Substitutions in a nanobody against DNA protection during starvation protein

Our target is DNA protection during starvation protein: METSDMTNTQTTPATAANPDVAAATAQFLTPVVLGLQALAVNGKQAHWNVRGANFIAIHELLDSVVANAQAGADQAAERIVALGLPIDARVGTVAQKTSSAVPAGFTQWDALIRNVISDMDTVIADTQAAIEGLDEFDLTSQDIAIGIKESLEKDRWFLFAHLAE

The starting nanobody, numbered sequentially like the target, is: QVQLVETGGGLVQPGGSLRLSCTASGFSIKNKVMTWYRQAPGKQRELVAVITSRRGTTNYTDSVRGRFTISRDNTKNMVYLQMNSLKPEDTAVYYCNVLGGDSWGQGTQVTVSS

Structure prediction before any mutation:
Amino acid sequence: METSDMTNTQTTPATAANPDVAAATAQFLTPVVLGLQALAVNGKQAHWNVRGANFIAIHELLDSVVANAQAGADQAAERIVALGLPIDARVGTVAQKTSSAVPAGFTQWDALIRNVISDMDTVIADTQAAIEGLDEFDLTSQDIAIGIKESLEKDRWFLFAHLAE
Amino acid sequence: QVQLVETGGGLVQPGGSLRLSCTASGFSIKNKVMTWYRQAPGKQRELVAVITSRRGTTNYTDSVRGRFTISRDNTKNMVYLQMNSLKPEDTAVYYCNVLGGDSWGQGTQVTVSS
Repeated sequence: METSDMTNTQTTPATAANPDVAAATAQFLTPVVLGLQALAVNGKQAHWNVRGANFIAIHELLDSVVANAQAGADQAAERIVALGLPIDARVGTVAQKTSSAVPAGFTQWDALIRNVISDMDTVIADTQAAIEGLDEFDLTSQDIAIGIKESLEKDRWFLFAHLAE
Repeated sequence: QVQLVETGGGLVQPGGSLRLSCTASGFSIKNKVMTWYRQAPGKQRELVAVITSRRGTTNYTDSVRGRFTISRDNTKNMVYLQMNSLKPEDTAVYYCNVLGGDSWGQGTQVTVSS
């Protein structure tokens, strides 16, 4: 009675994870994915439009920031998918749900570094919230978020060092 | 026995507010991650909000972020969902639960219409 002709009698679950735990994990990681995707796009914008005496060092450092943001986004997104849930990080979704301090035009290196750090700090805050929230129910995802935060803070240090006296 | 009783639903106009309450009995919520779900007609049940036990860290599905607030009162064994700026798409039956729990209450109906 409970079995229909159209159902597969094999019951291997799509993931080992509890579906409710997976949904809660995705709530914490999705802002991190979107923030990192925004950082990659806006970091590249900054990489193209930076001006000033420190140009080449900042130009190249920003490309590293972009690469690291893309790698972190991939790790977080693939964790969500491995838990059996889709990720919606299409360009329209990212644009709707994120914001950026990076301007559209040519920008002097010191102002632009502050703009990128501001964007990074937003992602760091969301990543910290994920670290704290995941502690009680998904330590594997917490570990991913910890690695992402470490990577962001290293890049933040490299950028900030240009401003330091 | 484990029971979850949701109250506070009703009919409101768009832009209105409601506060849902969840009373847990038969167990303590003190060390549990607590959640609110909703299920609209013809749709799958959706996790709306989560609040952790030790730090009280919260998160929300994107469609309610900034409008809904989950909170808890461990001494009363209660969980709340403050819903502001309600929209027609928030219309659903709302349920609270322990994260990963398999005991469901009857829920409380929220209807947002003009």

Every structure and outcome here is a computed prediction, and no binding has been measured.

We begin with Leu99His in the nanobody's CDR3, where leucine rests against the target's Asp20, Val21, Ala24 and Phe137. Predicted affinity decreases sharply from the starting design, our reference. The mutant has no reliable placement, perhaps because a polar ring suits this largely hydrophobic patch poorly.

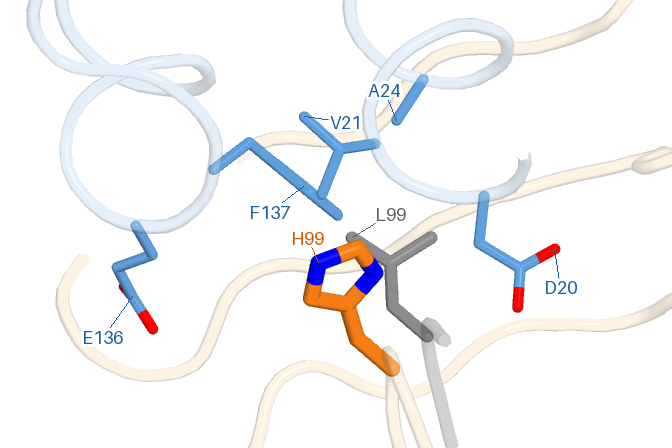
Leu99His, with the old side chain gray, the new one orange, and target residues Asp20, Val21, Ala24, Glu136 and Phe137 blue. Here and below, any dashes link polar atoms that lie close in one sampled model; only those that persist from model to model count as bonds in the text.

In CDR2, Thr57Tyr replaces a threonine lying against the target's Phe28 and Gly133. This is computed to be unfavorable. Tyrosine keeps Phe28 and hydrogen-bonds to target Glu132, but leaves Gly133, while the binder's Arg55 stops packing against Glu132. The ring may be too bulky here.

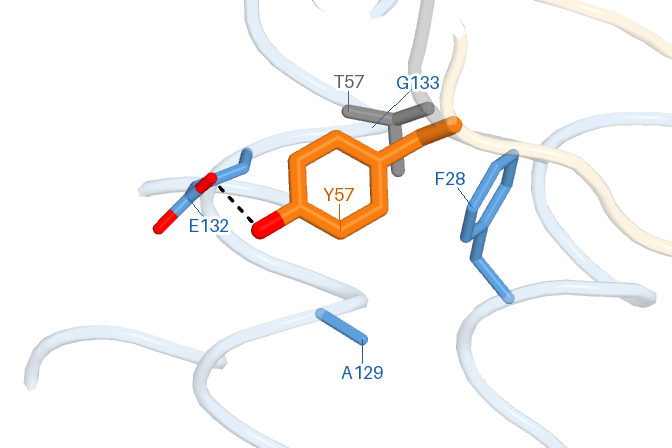
Thr57Tyr beside target Phe28, Ala129, Glu132 and Gly133.

Gly100Ser adds a side chain where CDR3 only grazes the target's Asn18 and Asp20. Predicted affinity increases, and this mutant becomes the reference. Serine hydrogen-bonds to Asn18, in a target loop, which seems to outweigh some lost packing elsewhere, including that of binder Leu99 on target Val21.

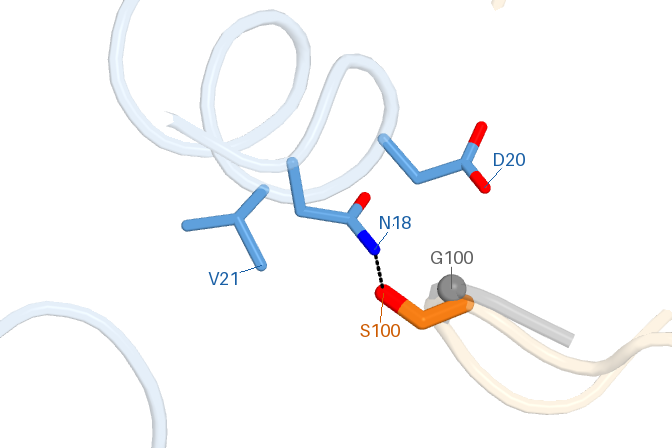
Gly100Ser beside target Asn18, Asp20 and Val21.

Next is Leu99Tyr, at the leucine that still touches target Asp20, Ala24 and Phe137. The substitution is computed to be strongly unfavorable. No dependable complex emerges, suggesting that the space cannot take a large, rigid ring.

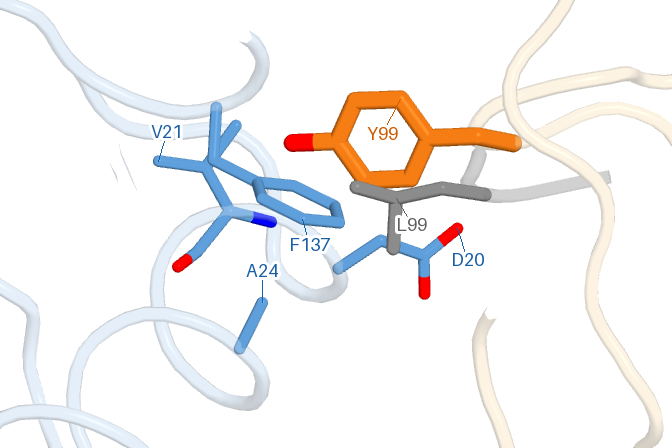
Leu99Tyr with target Asp20, Val21, Ala24 and Phe137.

Now consider Val50Gln with Asn59Met. Both original CDR2 residues touch target Phe28, and the asparagine also meets Gln27 and hydrogen-bonds to its backbone. Predicted affinity decreases greatly, leaving the binding mode uncertain. A polar amide beside Phe28 or the missing hydrogen bond could be responsible, but we cannot separate them.

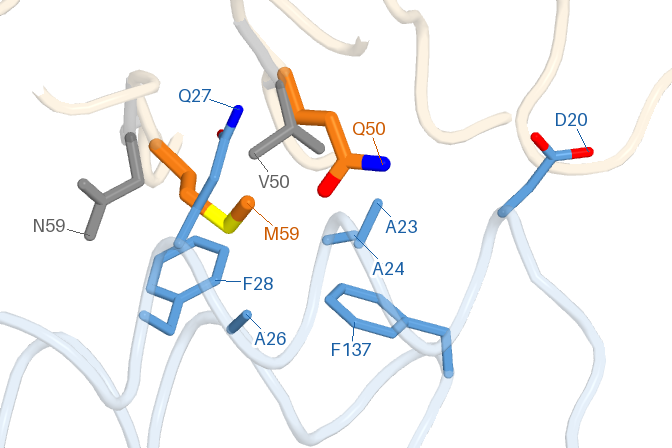
Val50Gln and Asn59Met overlaid on the reference pose, near target Ala24, Gln27 and Phe28.

Another pair, Thr52Arg and Asn59Leu, changes that same asparagine and a CDR2 threonine nestled against target Gly133. Together they are computed to be highly unfavorable, with no trustworthy placement. Arginine may crowd the target helix, though leucine also gives up a hydrogen bond.

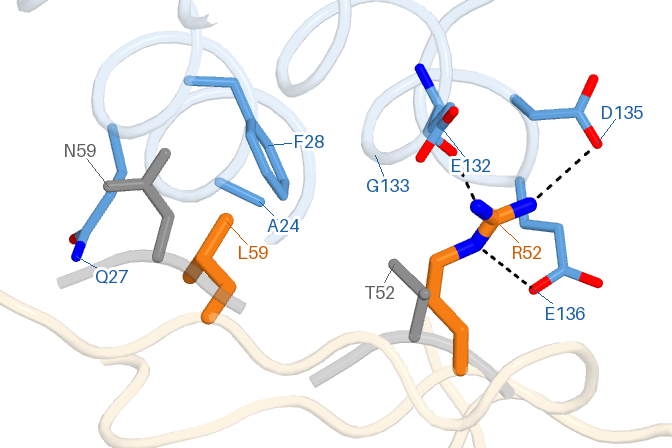
Thr52Arg and Asn59Leu near target Gln27, Phe28, Gly133 and Glu136.

Thr57Val swaps a hydroxyl for a methyl beside target Phe28 and Gly133. Predicted affinity increases, so valine joins Ser100 in the reference. It keeps both contacts and adds target Glu132, although the binder's Arg55 loses its salt bridge to that glutamate. A compact, nonpolar group probably suits the neighboring phenyl ring.

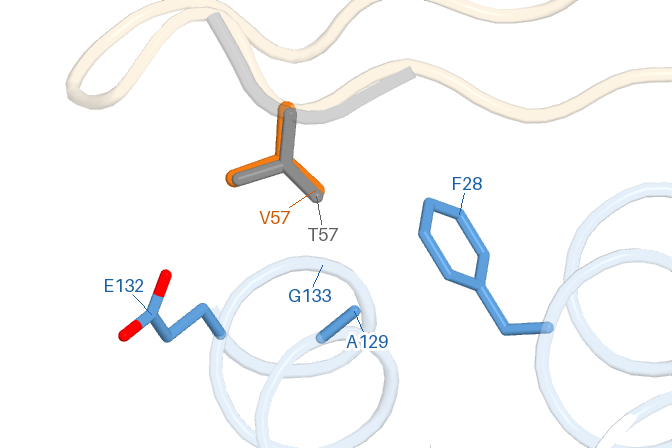
Thr57Val with target Phe28, Ala129, Glu132 and Gly133.

Moving to CDR1, Val33Ile lengthens a residue touching target Glu136. Predicted affinity is essentially unchanged, and we keep valine. Isoleucine also reaches target Phe137, and further contacts appear elsewhere, so a richer set of contacts need not improve the prediction.

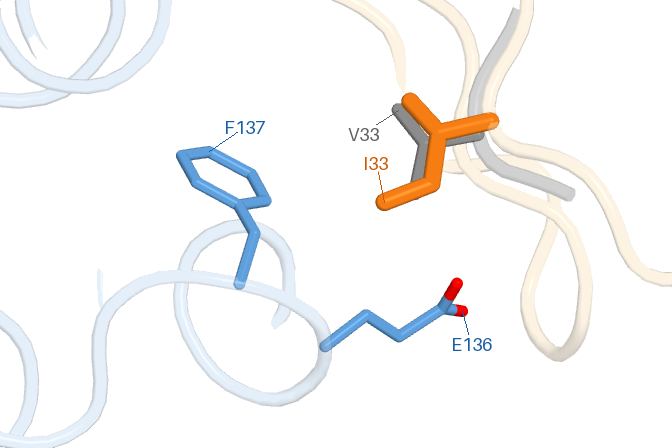
Val33Ile beside target Glu136 and Phe137.

Ser53Pro alters a CDR2 serine that hydrogen-bonds to target Glu136 through both backbone and side chain. We see a large decrease in predicted affinity, and no convincing arrangement of the two proteins. Proline lacks both the hydroxyl and the backbone NH, so it plausibly breaks both bonds and may distort the loop.

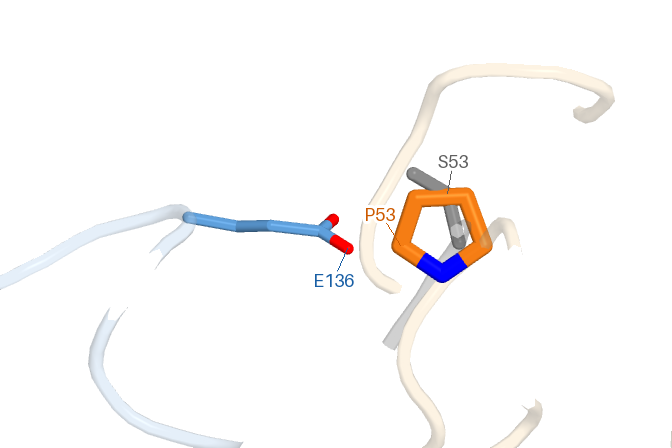
Ser53Pro overlaid on the reference pose, beside target Glu136.

With Leu99Met, an unbranched chain replaces the leucine against target Asp20, Ala24 and Phe137. This is computed to be unfavorable, though less severely than the rings. Methionine retains only Phe137, which suggests that leucine's branched shape lets it span the patch.

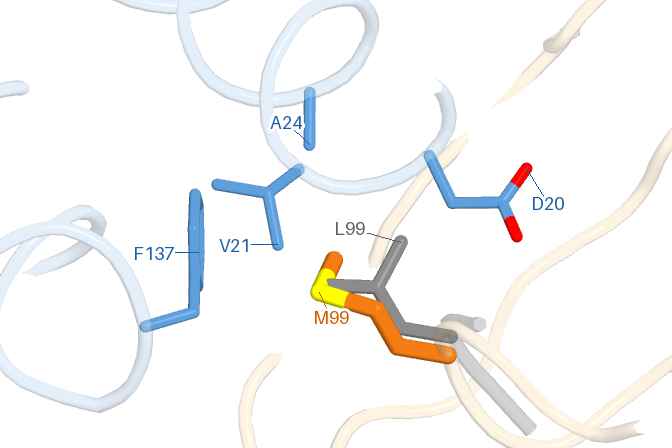
Leu99Met with target Asp20, Val21, Ala24 and Phe137.

Back in CDR2, Arg54Lys comes with Asn59Gln. The arginine forms a salt bridge to target Asp135 and holds Glu136 by packing and a backbone hydrogen bond, while the asparagine sits on Gln27 and Phe28. The pair is computed to be favorable, and both enter the reference. Lysine preserves arginine's contacts. Glutamine keeps the packing, but hydrogen bonds to Gln27 disappear from both this position and the backbone of binder Tyr60. The contacts do not explain the gain, and neither substitution can be credited alone.

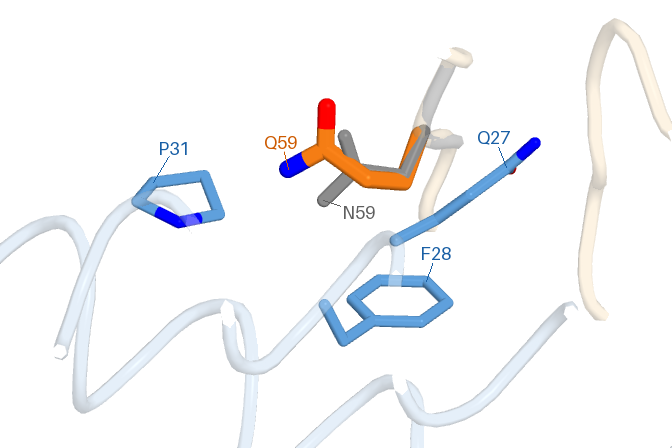
Asn59Gln beside target Gln27, Phe28 and Pro31.

Thr52Tyr with Val57Asp changes two residues touching target Gly133, the valine also meeting Phe28 and Glu132. Predicted affinity decreases steeply, and the nanobody cannot be placed with confidence. Tyrosine may be too large, aspartate may be repelled by Glu132, or both.

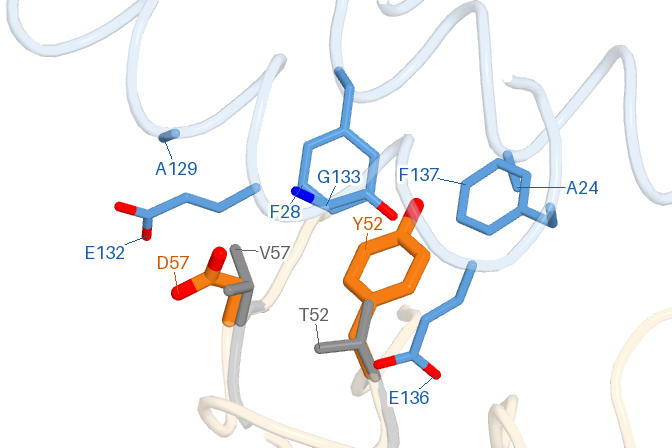
Thr52Tyr and Val57Asp overlaid on the reference pose, near target Phe28, Glu132, Gly133 and Glu136.

Thr52Ile changes only the threonine against target Gly133. It is computed to be very unfavorable, with no credible complex. Glycine lets a partner approach its helix closely, so even modest added bulk may not fit, although losing the hydroxyl could also matter.

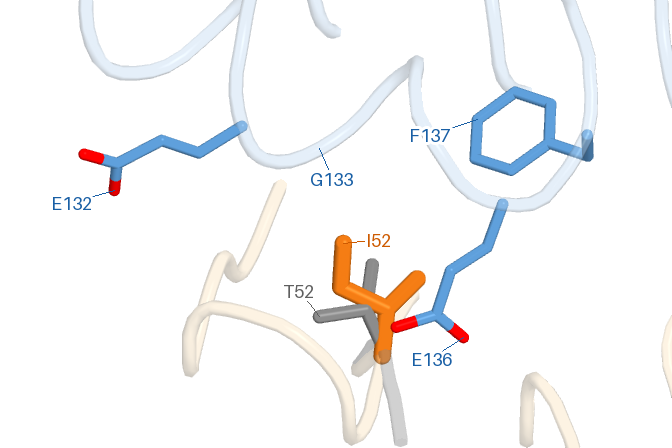
Thr52Ile overlaid on the reference pose, near target Glu132, Gly133, Glu136 and Phe137.

Ser53Ala removes the hydroxyl that bonds to target Glu136. Predicted affinity holds about steady, and the reference keeps serine. Alanine retains the backbone hydrogen bond, and binder Thr52 gains contact with Glu136. Set beside proline, this suggests that the backbone matters more here than the hydroxyl.

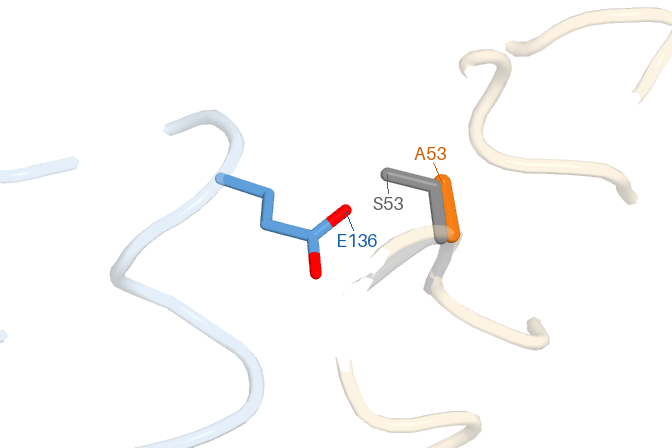
Ser53Ala beside target Glu136.

Gln59Tyr puts an aromatic ring where glutamine lies against target Gln27 and Phe28. Predicted affinity decreases markedly. Tyrosine keeps both contacts and adds Ala24, but the binder's framework Leu47 loses its packing and backbone hydrogen bond with Gln27, and its Val50 leaves Phe28. The ring appears to displace its neighbors, at a cost that new packing elsewhere does not repay.

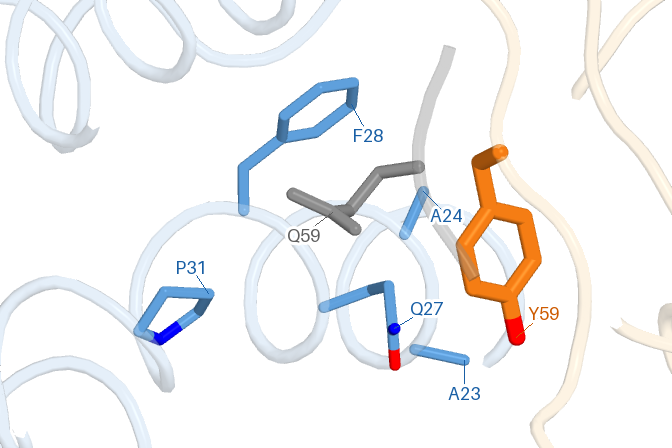
Gln59Tyr with target Ala23, Ala24, Gln27, Phe28 and Pro31.

The best design therefore carries Arg54Lys, Thr57Val, Asn59Gln and Gly100Ser. Its interface is modelled with confidence, and its predicted affinity is far above that of the starting nanobody.

Its sequence is: QVQLVETGGGLVQPGGSLRLSCTASGFSIKNKVMTWYRQAPGKQRELVAVITSKRGVTQYTDSVRGRFTISRDNTKNMVYLQMNSLKPEDTAVYYCNVLSGDSWGQGTQVTVSS

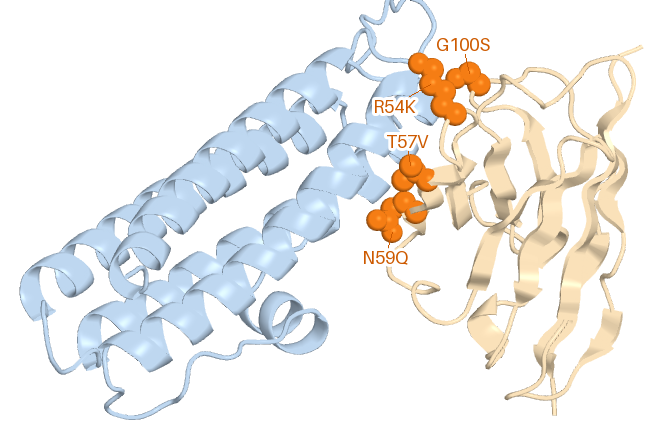
The final complex, with the target pale blue, the binder pale orange and the substituted side chains as orange spheres.

So what does this target want from a binder? The predictions favor closely fitted aliphatic side chains over its Ala24, Phe28 and Phe137, supplied by the binder's Leu99, Val57 and Val50, with the small Thr52 against target Gly133. Around these, they favor polar partners: Ser100 for target Asn18, a positive charge at 54 for Asp135, and a backbone at 53 free to bond with Glu136. At 59 the best design has a glutamine, tested only alongside Lys54, while framework Tyr37 and Leu47 keep their hydrogen bonds to target Asp20 and Gln27. The predictions argue against rings at 57, 59 and 99, methionine at 99, larger residues at 52, and proline at 53.